# Side-chain changes in a minibinder against a DUF2259 protein

Target, a DUF2259 domain-containing protein from a Bacillota bacterium: MKKILLFLFLFSGFCIPRVQANLASQYQFTGFSSDGRYAALEYWGVADGSGFPYIALMIFDFQDNVFPEPLFFKMDQSRDDLGEEAAYGHMRELYHGEIESILQKYCIYRLNRGLIIYQREESDFPVTGLEFKVKEKRISLRFEEYPGEISFYDMFTPSSFKLFTGLEGKERLVYAHTAAQEVHEFKFNYELRQVIVFDKTLMALFTHQIPGFEGPDTVPVILGDIFPVSLSGKETGDDSL

Starting binder, 78 residues: DYDEFLDLDLDDPEDREKFEEKYQKLLDRVRKKVHDPESLRRFRKRLMMFFEYMREDGSPSSKKEYVHYLKKLMKEID

Folding the sequences together gives this model.
């Protein structure tokens, strides 16, 4: 098991030296609902600065483009005495029932893995878009990111974000948000990490950054679209664990 | 000492004034202890994060997290 090393640096507000950033949170794609309408992502970590452990469940509704019933559990004290892996294990045991209950409610199954059609490797340059063919259909995914007008001093600048999907050269806007005005809502530095297809559904996993006390934190988000045609079969994973 | 921040209701104008007074006392203490100008500048930015987060998201659970961070930060100079 390889641990992800996270380096977080505090620098002057005008210039952040180029640094290989590791993710502040770890995450695992949980699965799709059988009808492809929903997907879930689990993520966890320790809060920047405070060291408070957390665990979260994100569900995305590809039909309505909303995040229904997010779960976020954070301890109200530091567990610096535990390693990150042990803290996650503890949080997972405490909240397993709540997580599984929500997954059942949305008919999300861990075996509904889908087909990975893009996976960012650490050595790859970041991309702002992809074009590929699935079953003779041309599919595209593209995003735009623009800095907002308000910064938190010289440290953080929020982004506006737009996500587009395309079918046979016809693009549409799927998701958008305007740069936040309050520092605790800032999101910036989006990177496409993974694209998975499941029947008519295209899921795009991004990471983005948020402000932290000792520098920015990196967290995941899932977005995507439902197409009018099937892109793949309903791929399931190996269920032996 | 730092736990006094937990008792403040920042929707109350009187408590908001008290919060700003306590924050200025923290800044004064940092100025007395941190003599290197660059170190002082960096330390002040970290305190600014605490100040803005307390003002913008002062829920009870968030206050605990922010006050815990403040305690860790001030230990670096006390």

The site on the target included a loop bearing Phe152, Tyr153, Met155 and Phe156, the stretches Glu182–His184 and Pro211–Glu214, and a more polar patch around Ser50, Lys74 and Asp76. The binder faced it with helices 3 and 4. All structures and binding effects here are model predictions, not experimental findings.

## 1. Arg41→Lys

Binder Arg41, in helix 3, had no steady target contact. The variant was predicted to bind about as tightly as its parent, the starting design, and was not kept. Lysine preserved the charge and also stayed clear of the target. A salt bridge from binder Lys72 to target Asp80 disappeared without evident cost.

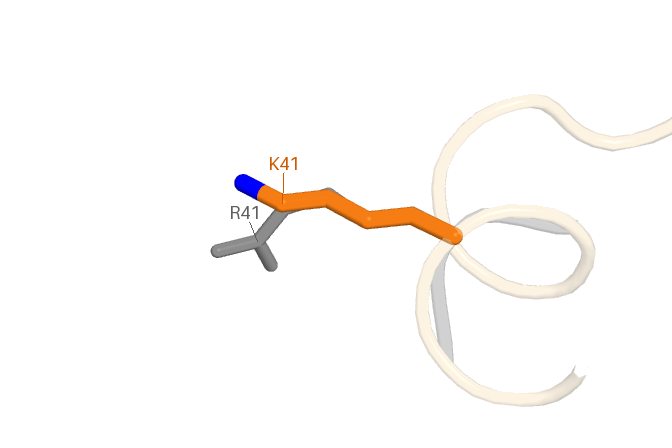
Arg41→Lys with the old binder laid onto the new pose, old side chain gray and new orange; target residues would be blue, but none is close enough to be drawn. Each close-up shows one of several predicted models, with close polar atoms joined by dashes; the description keeps to bonds found in a majority of the models.

## 2. Asp11→Glu, Arg41→Glu, Glu52→Ile, Glu56→Ser

Binder Asp11 and Arg41 made no steady contact. In helix 3, Glu52 lay against target Phe152, while Glu56 hydrogen-bonded to target His184 and the Val183 backbone, close to the like-charged Glu182.

With these changes, the binder was expected to bind as before, and the parent stayed. Ile52 reached target Val183 as well as Phe152, and Ser56 only rested against His184. Added packing and reduced repulsion may have offset the lost hydrogen bonds.

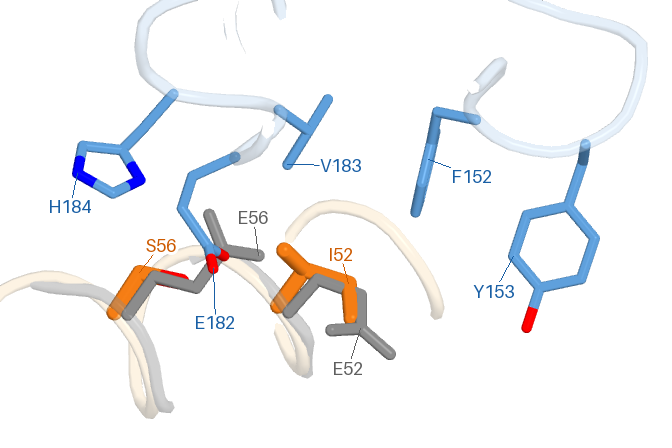
Glu56→Ser and Glu52→Ile with target Phe152, Tyr153, Glu182, Val183 and His184.

## 3. Tyr53→Gln, Glu65→Gln

Binder Tyr53, in helix 3, touched target Val183, His184 and Phe213 and hydrogen-bonded to the Pro211 backbone. Glu65, in helix 4, formed a salt bridge with target Lys74 and a hydrogen bond with Ser50.

In the model, the pair appeared to leave the binder worse at binding, and it was dropped. The variant could not be placed reliably on the target. Losing the ring, the charge or both could have been responsible.

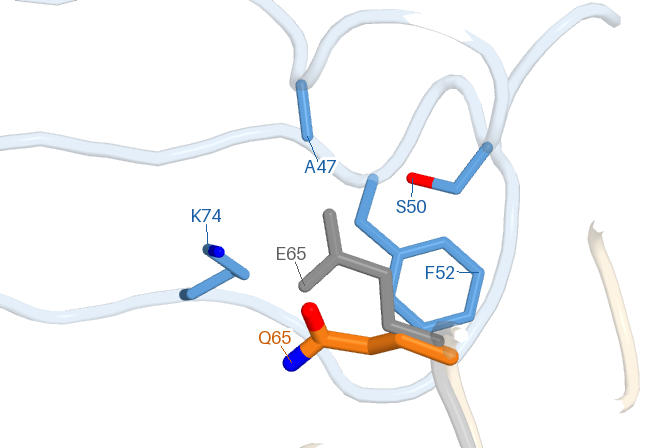
Glu65→Gln, with the variant laid onto the earlier design's pose, beside target Ala47, Ser50, Phe52 and Lys74.

## 4. Tyr53→Phe, Ser61→Ile, Tyr66→Ser

Binder Tyr53 and helix 4's Tyr66 both leaned on target Phe213, while Ser61, in the loop between their helices, had no steady partner.

This variant was predicted to bind more tightly and became the parent. Phe53 lacked the hydroxyl's hydrogen bond but lay against target Pro211, Gly212 and Phe213. Ile61 also reached Phe213, which Ser66 only grazed. Nonpolar side chains plausibly suited this aromatic surface, though no single change could be credited.

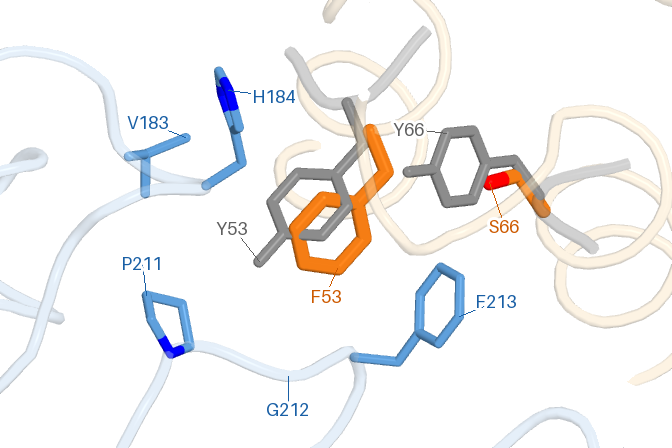
Tyr53→Phe and Tyr66→Ser with target Val183, His184, Pro211, Gly212 and Phe213.

## 5. Arg46→Met, Glu52→Asn, Tyr69→Leu

Binder Arg46, in helix 3, formed a salt bridge with target Glu214. Tyr69, in helix 4, hydrogen-bonded to that glutamate and touched target Gly49 and Phe213. Glu52 lay against target Phe152 and Val183.

With these changes, modelled binding became far looser, and the parent stood. No trustworthy pose emerged. Neither methionine nor leucine can donate a side-chain hydrogen bond, so Glu214 may have been left without partners, although Asn52 could also have contributed.

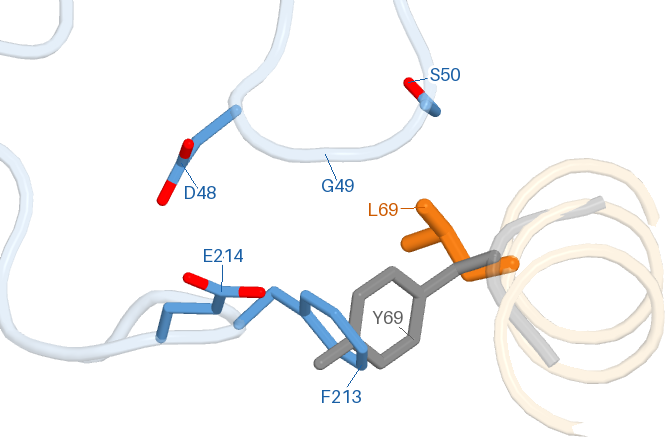
Tyr69→Leu with target Asp48, Gly49, Ser50, Phe213 and Glu214.

## 6. Asp1→Gly, Leu10→Met, Phe43→Tyr, Glu56→Ser

Of these binder residues, only Glu56 steadily touched the target, now through packing and a hydrogen bond with His184.

The set appeared to leave the binder better at binding in the model, and it was carried forward. Ser56 kept both interactions. Binder Phe53 and Ser59 also met His184, while Phe53 left target Pro211. Removing a negative charge near target Glu182 may have helped, but Ser56 had brought no net gain in variant 2, and the other changes may have mattered.

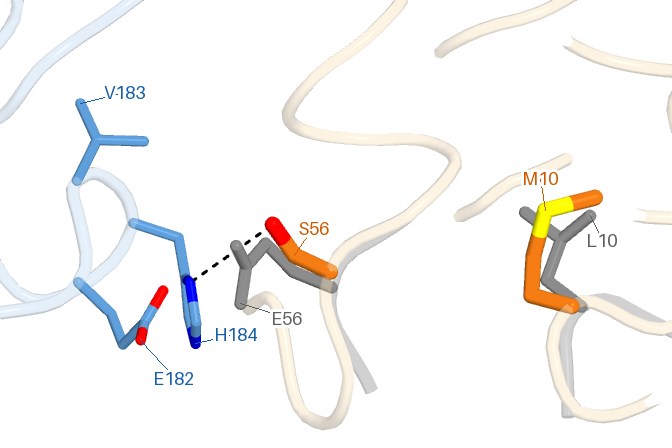
Glu56→Ser and Leu10→Met with target Glu182, Val183 and His184.

## 7. Glu52→Ile

Binder Glu52 rested on target Phe152 and Val183. The variant was predicted to bind about as tightly as the parent and was set aside. Isoleucine touched the same residues, suggesting that glutamate's aliphatic stem already supplied the useful packing and that its charge was dispensable.

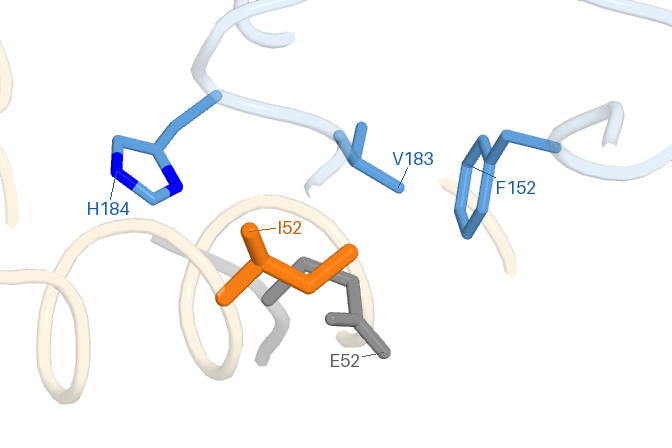
Glu52→Ile with target Phe152, Val183 and His184.

## 8. Phe50→Ser, Glu65→Gln

Binder Phe50, in helix 3, just brushed target Phe213. Glu65 held target Lys74 and Ser50 and lay against target Phe52.

With this pair, the binder was expected to bind more loosely, so it was discarded. Gln65 still touched target Ser50 and Phe52, but the salt bridge and hydrogen bond were gone, as was the bridge from binder Lys64 to target Asp76. Neutralizing position 65 was a plausible cause, though removing Phe50 might also have loosened the binder's own packing.

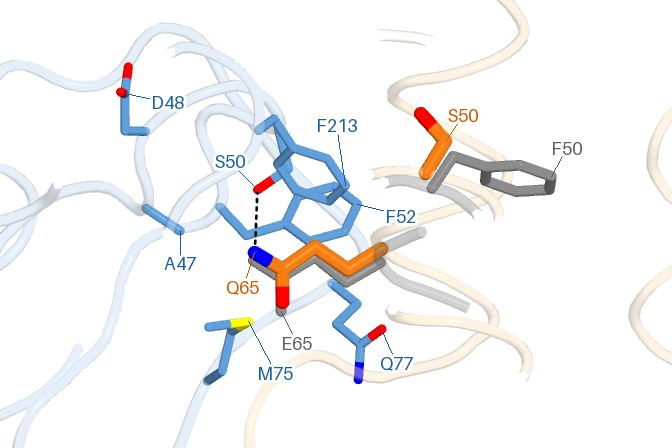
Glu65→Gln and Phe50→Ser with target residues including Ser50, Phe52, Met75, Gln77 and Phe213.

## 9. Glu21→Lys, Glu52→Met, Ser66→Tyr

Binder Glu21, in helix 2, had no steady target contact. Glu52 touched target Phe152 and Val183, and Ser66 now lay against target Phe213.

In the model, these changes appeared to leave the binder far worse at binding, and none was kept. The pose was too uncertain to read contacts from. Tyr66 had been accommodated in the starting design but might now have crowded binder Ile61; the cause remained unresolved.

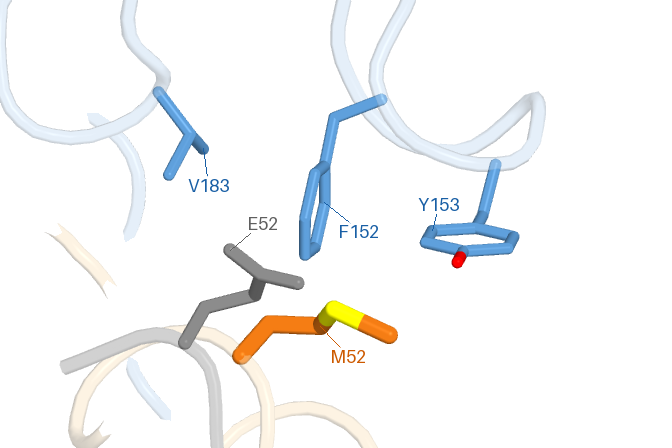
Glu52→Met with target Phe152, Tyr153 and Val183.

## 10. Lys45→Tyr, Arg46→Gln, Glu65→Ile

Binder Lys45 (helix 3), Arg46 and Glu65 formed salt bridges with target Asp154, Glu214 and Lys74, respectively.

The variant was predicted to bind less tightly than the parent, which stayed. Tyr45 spread across target Met155, Phe156, Phe213 and Glu214 and hydrogen-bonded to the Gly212 backbone. Gln46 scarcely reached the target, and Ile65 touched only target Met75. The new aromatic packing apparently could not repay the lost charge pairing.

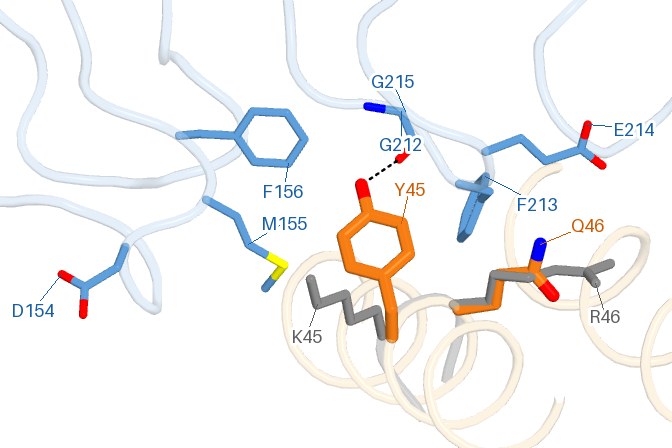
Lys45→Tyr and Arg46→Gln with target Asp154–Phe156 and Gly212–Gly215.

## 11. Met48→Phe, Phe53→Lys, Asp57→Thr

Binder Met48, in helix 3, lay against target Phe152 and Tyr153, and Phe53 against target His184, Gly212 and Phe213. The backbone of loop residue Asp57 hydrogen-bonded to His184.

With these changes, computed binding was far looser, and the parent remained. Phe48 kept methionine's partners, but Lys53 retained only Phe213 and Thr57 lost contact. Binder Met49 also slipped off target Met155 and Phe156. A flexible, charged lysine was probably a poor substitute for the ring, although its effect was not isolated.

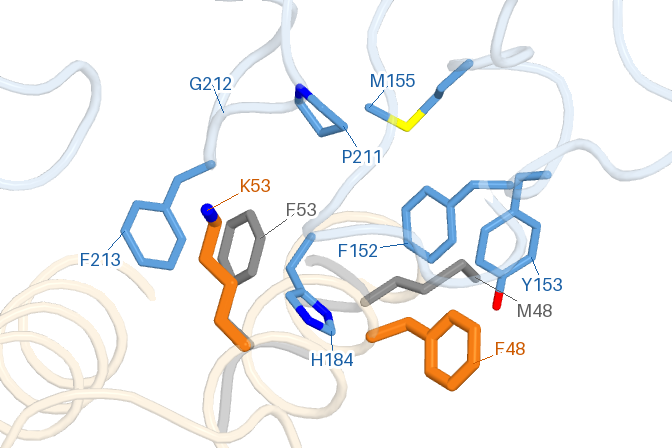
Phe53→Lys and Met48→Phe with target residues including Phe152, Tyr153, His184 and Phe213.

## 12. Phe51→Arg

Binder Phe51, in helix 3, had no steady target contact. In the model, arginine appeared to leave the binder better at binding, and this variant became the parent. Arg51 made no steady contact either, so interface contacts did not explain the gain.

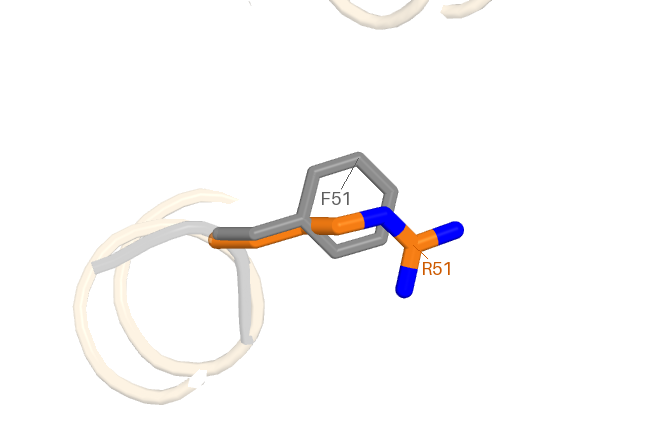
Phe51→Arg, with no target residue close enough to be drawn.

## 13. Phe5→Leu, Arg42→Met

Neither binder Phe5, in helix 1, nor Arg42, in helix 3, steadily touched the target. The variant was predicted to bind more tightly than the parent and replaced it. Both new residues also stayed off the target, so any benefit was presumably indirect, perhaps through the binder's fold.

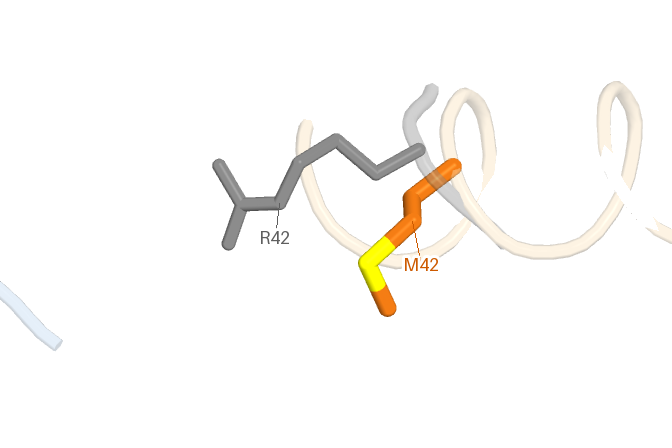
Arg42→Met, with no target residue near enough to show.

## 14. Lys22→Ala, Ser62→Asp

Binder Lys22, in helix 2, and loop residue Ser62 had no steady target partners. With this pair, the binder was expected to bind more loosely, and the parent was retained.

Asp62 gained a salt bridge with target Lys74, but binder Ile61 moved from target Phe213 toward Lys74 and Asp76, and binder Pro60 left target His184. The new bridge may have pulled the loop away from better packing, though Ala22 was not tested separately.

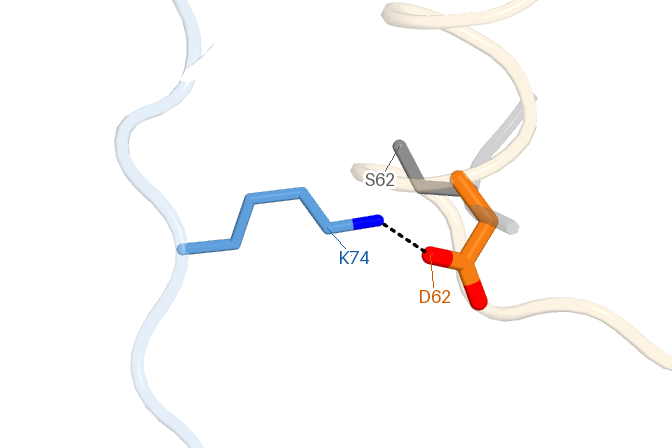
Ser62→Asp with target Lys74.

## 15. Glu52→Ile, Phe53→Leu, Ile61→Asn, His68→Ser

Binder Glu52 touched target Phe152 and Val183, Phe53 spanned target His184, Gly212 and Phe213, and Ile61 lay on Phe213. His68, in helix 4, rested on target Ser50 and Phe52.

In the model, the set appeared to leave the binder far worse at binding, and it was dropped. Leu53 kept only Phe213, Asn61 left that ring, and Ser68 touched only target Phe52. Ile52 kept its packing and had been neutral alone, so thinner packing at the other positions was the likelier cause.

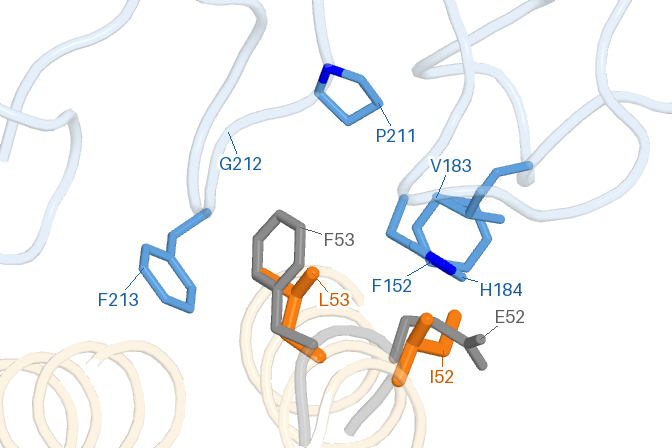
Phe53→Leu and Glu52→Ile with target Phe152, Val183, His184 and Pro211–Phe213.

## The resulting binder

Variant 13 was the best overall, carrying the changes from variants 4, 6 and 12 as well as its own. It had a confidently modelled interface and was predicted to bind far better than the start.

Final sequence: GYDELLDLDMDDPEDREKFEEKYQKLLDRVRKKVHDPESLRMYRKRLMMFREFMRSDGSPISKKESVHYLKKLMKEID

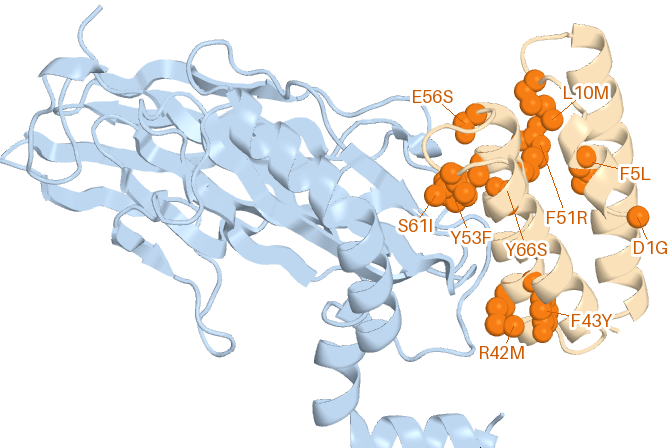
The whole final complex, target pale blue and binder pale orange, with side chains that differ from the start as orange spheres.

## What the predictions favored

The predictions favored nonpolar packing around target Phe213, supplied by binder Met49, Phe53, Ile61 and Tyr69, with Met48 and Met49 covering the target's Phe152–Phe156 loop. Binder position 53 did best with an aromatic ring. Serine served at 56 and 66, and position 52 accepted glutamate or isoleucine.

Around this patch, the favored designs kept complementary charges: binder Lys45 with target Asp154, Arg46 with Glu214, Lys64 with Asp76, and Glu65 with Lys74. Binder Tyr69 also hydrogen-bonded to Glu214, and His68 packed against target Ser50 and Phe52.

The predictions argued against neutralizing binder Arg46 or Glu65, removing the ring at 53 or 69, or displacing Ile61 from target Phe213, although all this evidence came from combined changes. Some predicted gains arose without any new target contact, so positions outside the interface also deserved attention.